Target, a bacterial DUF4258 domain-containing protein: MWDVTDKWGNRIELTDERWQHIIEYHWELRHSLDKVLSTVRTGRRKQSLMDPHKYTYYKDFEGLPHNYTRIVVIVKLIRNNFIITAYPIRKRR

Starting binder, a nanobody: DVQLVESGGGSVQAGGSLRLSCAASGRTSDIEVMAWFRQAPGKEREFVVAIELSNGRTSYADSVKGRFTISVDNAKDTVYLQMNSLKPEDTAVYYCAAETDDLSPDVGENYWGLGTQVTVSS

Here is the predicted structure of the unmutated complex.
């Protein structure tokens, strides 16, 4: 169980069960928990315009596997704030 | 950069209609979603409607379902909001917004227009 506070003061949780689910689908993140949490803590944030309680956090990193450049973390900000999922991407140049 | 310019606001009697337009310019190819939000005096800005440009999927606030319709031109540079059966509760500044995709160099930003006033009289 992890808790992280973002730049806006939201306390956001990640359970062990959720983390196991994330790495099951995105195995390349298995050694990157610190980067996932850092993305929520200090990353840029965008509100989903289709679902305004959902927010996407982004942070760029060097040294991600498979030439990935960015970690994306999807968060639900309601009453009980939590990480839904996370995954790496290759940003457009 | 994306720039958004709203137009079409004005005053109307309850039961009337208005059509808002939002013209997007700049790096519009990265836009994934366009939306309308509104803010009444003394209230927080609230969601009205959004459309995902790639597939046309829409999401409407419950308070406007059946009365408001979002549409987009073929070039995906302009979004429209047709507002029918207007109520005094719809009085607000209406803002156009755009969301870029996760791959964009501009990630972490939504873009907002300056807003257009809609006033609905009883």
């Amino acid at each position: 169980m992890w808790d992280v506070t973002d730049k806006w003061g939201n306390r956001i949780e990640l359970t062990d069960e959720r983390w196991q689910h994330i790495i099951e689908y995105h195995w390349e993140l298995r050694h990157s928990l610190d980067k996932v949490l850092s993305t929520v803590r200090t990353g840029r944030r965008k509100q989903s315009l289709m679902d305004p309680h959902k927010y996407t956090y982004y942070k760029d990193f060097e040294g991600l596997p498979h030439n990935y450049t960015r970690i994306v973390v999807i968060v639900k900000l309601i009453r009980n704030n939590f990480i839904i999922t996370a995954y790496p991407i290759r940003k457009r140049r | 950069d994306v720039q958004l310019v709203e137009s079409g606001g004005g005053s109307v009697q309850a039961g009337g209609s208005l059509r808002l337009s939002c013209a997007a310019s700049g790096r519009t190819s990265d836009i994934e979603v366009m939306a309308w939000f509104r803010q009444a005096p003394g209230k927080e800005r609230e969601f009205v409607v959004a459309i995902e440009l790639s597939n046309g999927r829409t999401s409407y606030a419950d308070s406007v379902k059946g009365r408001f319709t979002i549409s987009v031109d073929n070039a995906k540079d302009t979004v429209y909001l047709q507002m029918n059966s207007l109520k005094p509760e719809d009085t607000a500044v209406y803002y156009c917004a755009a969301e870029t995709d996760d791959l964009s160099p501009d990630v972490g930003e939504n873009y907002w227009g300056l807003g257009t006033q809609v006033t609905v009289s009883s």

Both chains are numbered sequentially, without an antibody scheme. The target site combines exposed hydrophobic residues, L49 and M50, with basic ones, including R44, K46, R70 and R92. The binder meets it mainly through CDR3, and all substitutions are in the binder. Structures and binding effects here are computed estimates that no experiment has checked.

Problem: Are S to E at position 59 and V to G at position 107 together positive, negative or null for affinity?

Solution: Positive, by prediction. In CDR2, E59 packs against target M50, which serine only grazed. In CDR3, G107 gives up valine's packing on target Y58 and backbone hydrogen bond to target R44. Neither can be credited alone, and both carry forward.

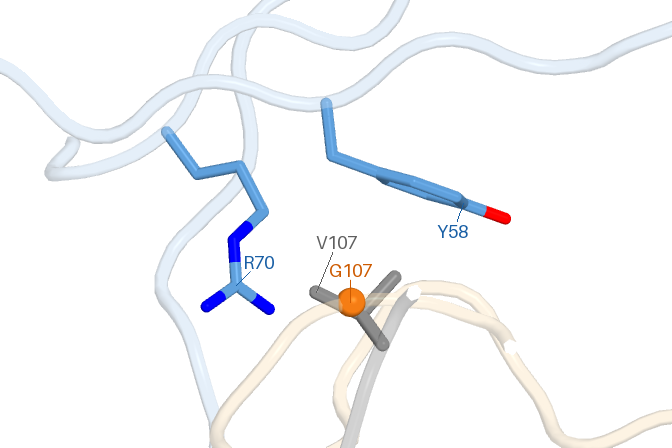
V to G at position 107 near target Y58 and R70, with the old side chain gray, the new orange and target residues blue. Here and below, any dashes link polar atoms that lie close in one sampled model; a bond that most other predictions lack is treated as absent in the text.

Problem: Would A to D at position 97 with L to F at position 103 improve the binder?

Solution: Probably not; predicted binding is far worse, with no reliable pose. In CDR3, A97 lay against target L49, and L103 against target I89 and R92. Burying a charge beside leucine may be costly, but the substitutions are not separated.

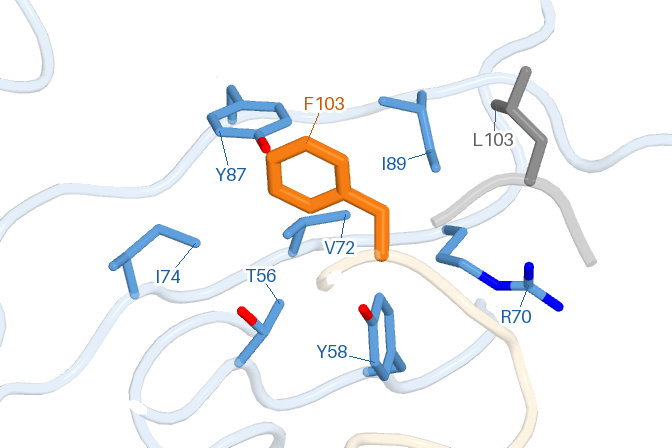
L to F at position 103, overlaid on the earlier pose, near target Y58, Y87 and I89.

Problem: Is binding gained or reduced with D to A at position 102?

Solution: Reduced, in the model. Aspartate hydrogen-bonds to target Y58 and Y87 and touches target V72. Alanine keeps only the backbone hydrogen bond to target R70, suggesting that the carboxylate matters.

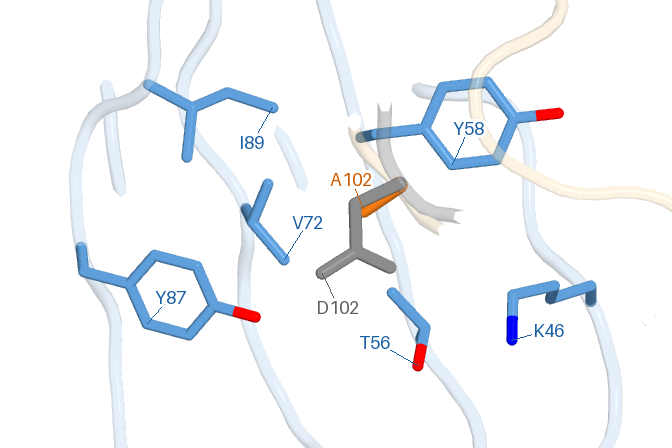
D to A at position 102 near target Y58, V72 and Y87.

Problem: Is the mutant with D to Y at position 101 better, worse or the same?

Solution: Far worse, by prediction. Aspartate forms a salt bridge with target R92, whereas neutral tyrosine finds no lasting contact. Binder D30 also loses that arginine, so charge pairing here seems important.

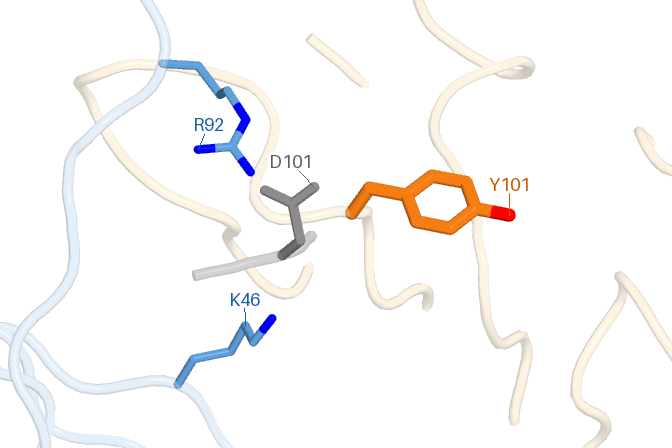
D to Y at position 101 near target K46 and R92.

Problem: Would D to S at position 106 bind better or worse than the best design so far?

Solution: Neither; the prediction is about the same. Both residues rest against target R44 and hydrogen-bond to it through the backbone, which needs no acidic side chain. Aspartate stays.

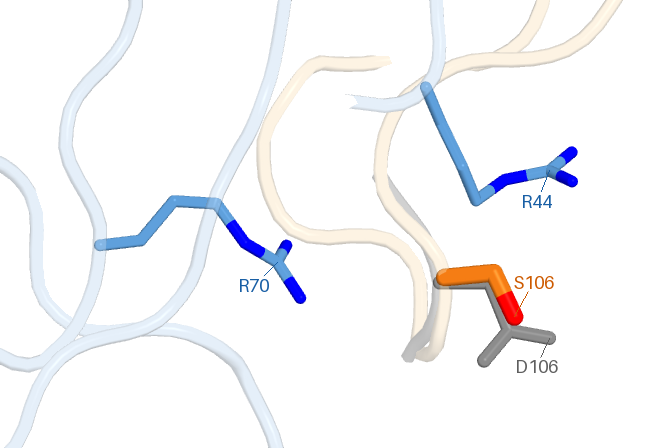
D to S at position 106 near target R44 and R70.

Problem: How does G to E at position 108 rate for affinity?

Solution: Negative, most likely, in the model. Glycine's backbone hydrogen-bonds to target Y58, which glutamate merely brushes. Binder E32 and E99 also lose their salt bridges to target K46, suggesting a wider disturbance.

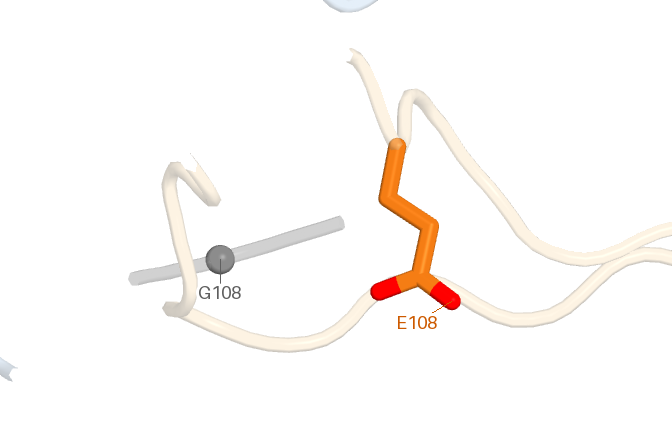
G to E at position 108, with the old binder overlaid on the new pose.

Problem: Would E to M at position 52 with G to E at position 108 help?

Solution: Probably not; predicted binding is worse. In CDR2, methionine packs against target M50, which glutamate hardly reached. But E108 makes no stable contact and the same salt bridges disappear, so the added hydrophobic contact apparently cannot compensate.

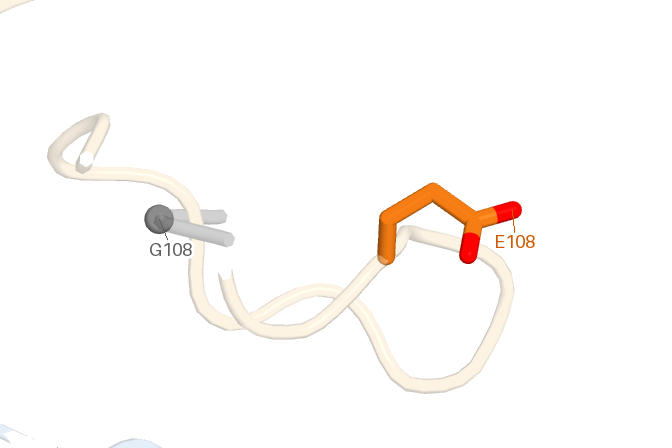
G to E at position 108 in the double mutant, with the old binder overlaid on the new pose.

Problem: Is binding gained or reduced with A to P at position 50?

Solution: Neither; it is computed to be about unchanged. Proline keeps alanine's contact with target M50 and adds target L49, while binder E59 loses its packing on M50, perhaps an even trade. Alanine stays.

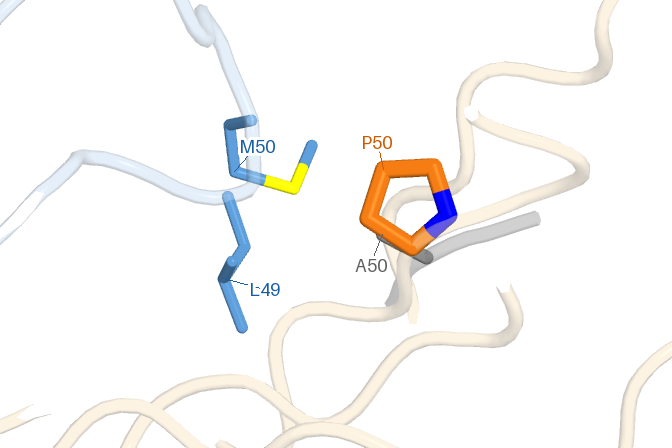
A to P at position 50 near target L49 and M50.

Problem: Is N to E at position 110 better, worse or the same?

Solution: Far worse, by prediction, and no dependable pose emerges. Asparagine, in CDR3, hydrogen-bonds to the backbone of target Q47. Its amide can donate a hydrogen bond and glutamate cannot, which may explain the loss.

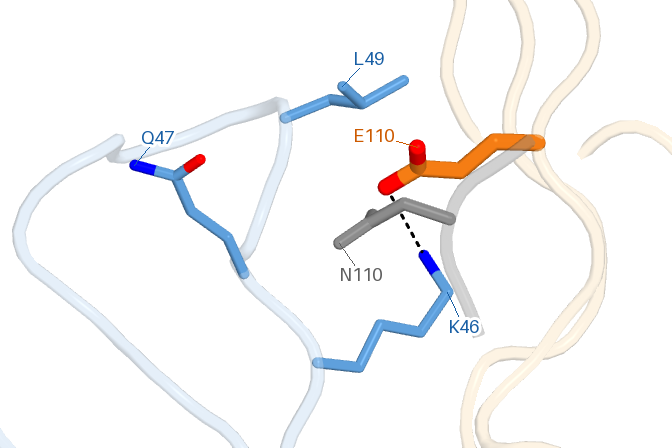
N to E at position 110 near target K46, Q47 and L49.

Problem: Would E to G at position 52 with S to D at position 104 bind better or worse?

Solution: Far worse, in the model. Position 52 only skims target M50 either way, but D104 loses serine's backbone hydrogen bond to target R70. Either substitution could be unsettling the loops.

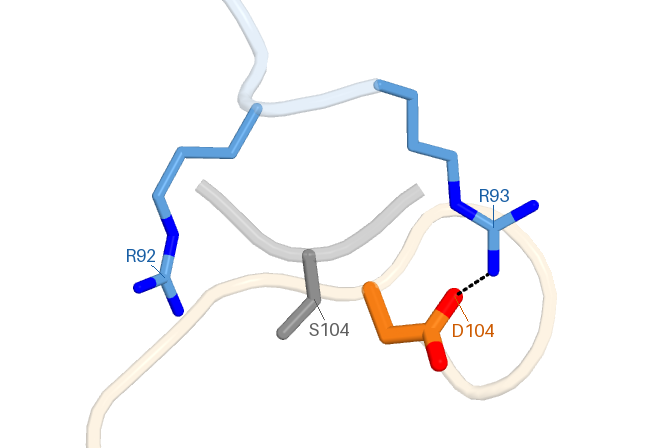
S to D at position 104 near target R92 and R93.

Problem: How do T to D at position 100 and D to R at position 106 rate together?

Solution: Negative, by prediction. Their backbone hydrogen bonds to target K46 and R44 survive, but position 106 stops packing on R44. Arginine beside arginine may repel, although D100 could also be responsible.

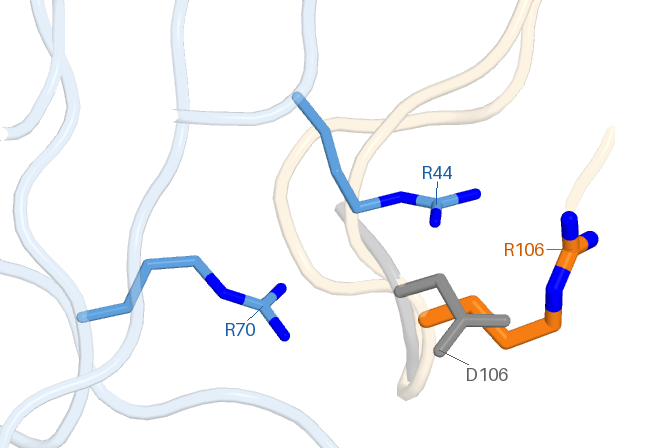
D to R at position 106 near target R44 and R70.

Problem: Would P to Q at position 105 make the binder better?

Solution: Probably not; it is modeled as worse. Glutamine keeps the backbone hydrogen bond to target R70 and adds a hydrogen bond to target R92, yet binder D30 and E32 lose their salt bridges. Proline's rigidity may be worth more than the new contact.

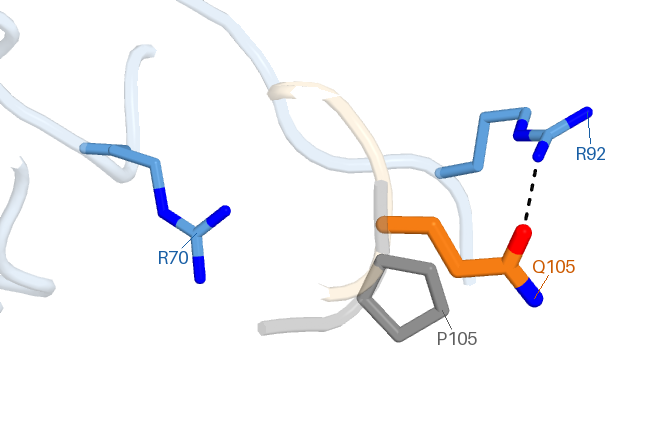
P to Q at position 105 near target R70 and R92.

Problem: Is binding gained or reduced with D to Y at position 102?

Solution: Greatly reduced, by prediction. The ring packs on target T56 and V72 but forfeits the hydrogen bonds to target Y58 and Y87. Together with the alanine mutant, this suggests that the spot prefers a compact hydrogen-bond acceptor.

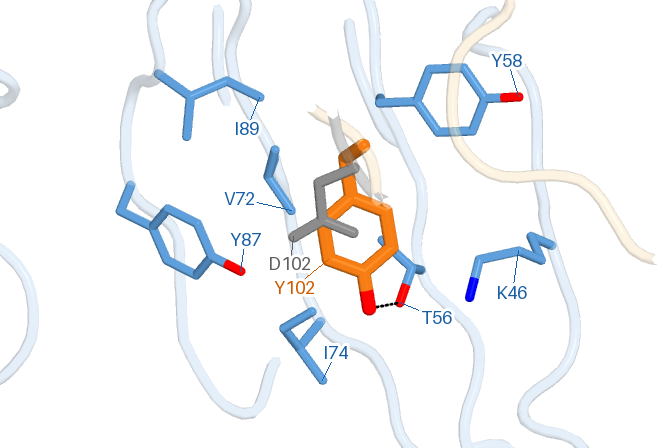
D to Y at position 102 near target T56, Y58, V72 and Y87.

Problem: Is the mutant with L to P at position 103 and P to I at position 105 better, worse or the same?

Solution: Worse, as computed. Leucine packs on target I89 and R92 and pairs backbone to backbone with R92. Proline, which has no backbone NH, loses these contacts, while I105 loses the hydrogen bond to target R70. Either change could be at fault.

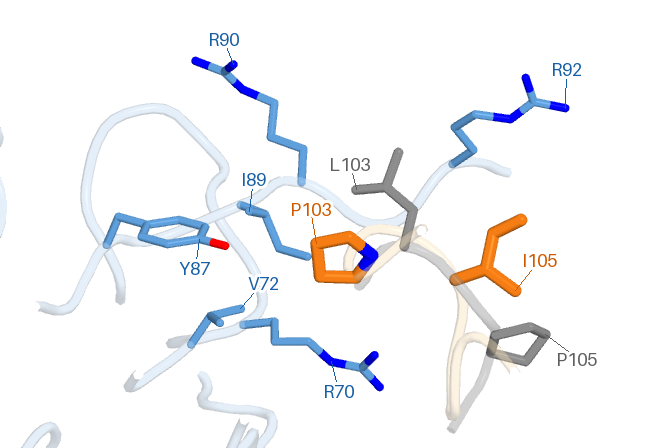
L to P at position 103 and P to I at position 105 near target R70, I89 and R92.

Problem: Would G to P at position 108 bind better or worse?

Solution: Better, by prediction. Glycine's backbone hydrogen bond to target Y58 gives way to proline packing against target K46 and Y58, and binder E109 now hydrogen-bonds to that tyrosine. Unlike glutamate, the ring may both fill this spot and stiffen the loop. This becomes the best design so far.

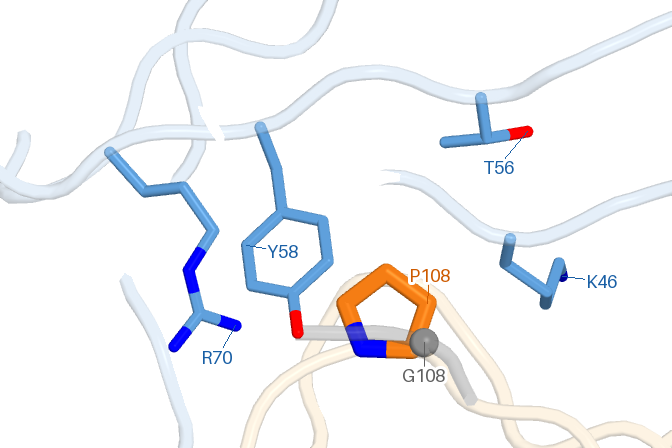
G to P at position 108 near target K46, T56, Y58 and R70.

Problem: How does G to V at position 107 rate for affinity?

Solution: Strongly negative, in the model. Glycine scarcely touches target Y58 and R70. Valine regains the backbone hydrogen bond to target R44, but the pose shifts and binder D102 loses its bond to R70. Next to P108, the loop probably needs glycine's freedom to bend.

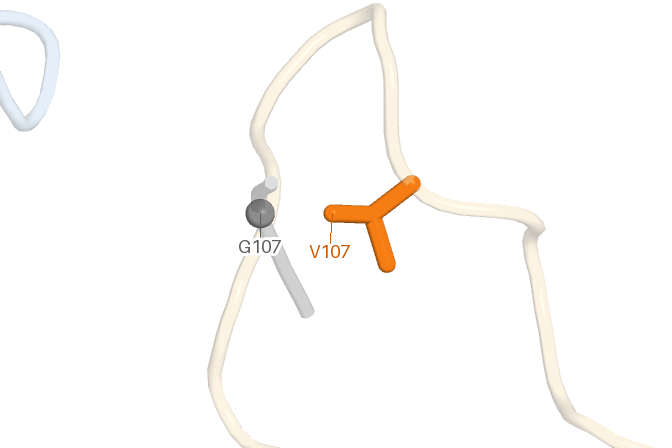
G to V at position 107, with the old binder overlaid on the new pose.

Problem: Would E to Y at position 59 make the binder better?

Solution: Probably not; predicted binding looks unchanged. Tyrosine packs against target M50, which glutamate now only brushes, but this contact seems to add little. Glutamate stays.

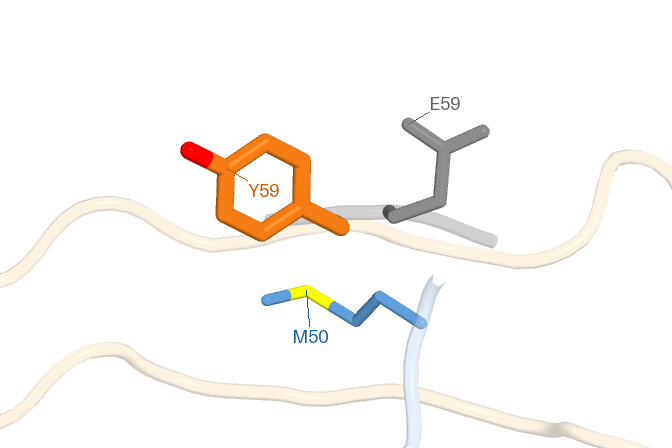
E to Y at position 59 near target M50.

Problem: Is binding gained or reduced with L to F at position 103?

Solution: Gained, by prediction, and the substitution is kept. Phenylalanine preserves leucine's packing on target I89 and R92 and the backbone pairing with R92, perhaps covering them more fully. Binder D106 and E109 also gain contacts with target Y58. This points to D97 as the trouble in the earlier double mutant, although that mutant also lacked P108.

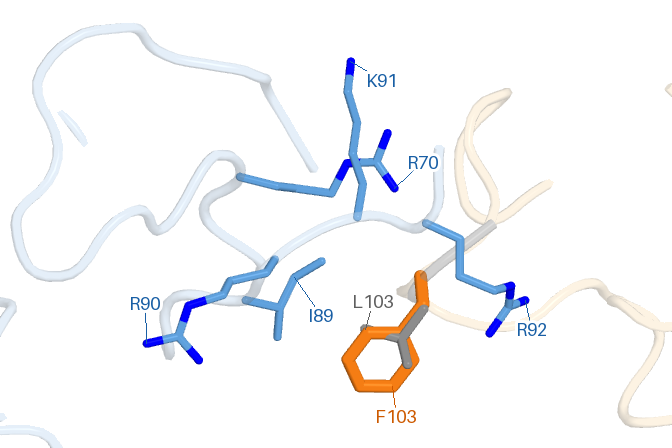
L to F at position 103 near target R70, I89 and R92.

The best design overall carries E59, F103, G107 and P108, and is predicted to bind far better than the start: DVQLVESGGGSVQAGGSLRLSCAASGRTSDIEVMAWFRQAPGKEREFVVAIELSNGRTEYADSVKGRFTISVDNAKDTVYLQMNSLKPEDTAVYYCAAETDDFSPDGPENYWGLGTQVTVSS

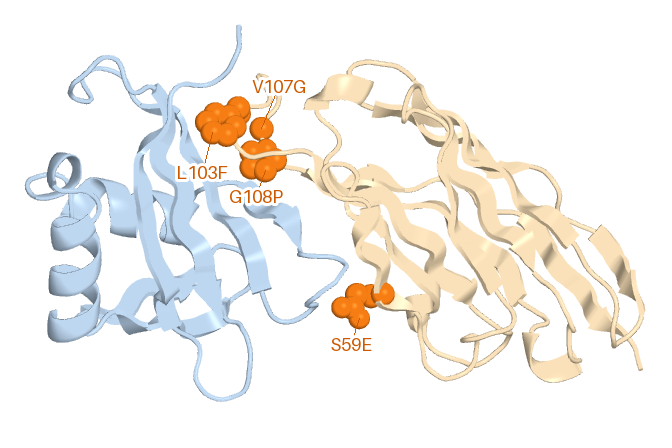
The final complex, with the target pale blue, the binder pale orange and side chains that differ from the start as orange spheres.

The predictions favor acids placed against the target's basic residues: binder D30 and D101 at R92, E32 and E99 at K46, and E109 at R44. They favor aspartate at binder position 102, facing target Y87, an aromatic ring at 103 against target I89, and asparagine at 110 for the backbone of target Q47. Binder P105, G107 and P108 appear to shape CDR3 for its contacts with target R70 and Y58.

Target L49 is covered by nonpolar binder residues, including A35, F37 and W112, while extra packing around target M50 brings no clear predicted gain. The models disfavor tyrosine at binder position 101 or 102, valine at 107 beside P108, glutamate at 108 or 110, and probably a charge at 97. Even on this basic surface, an added acid seems to need the right geometry and a partner.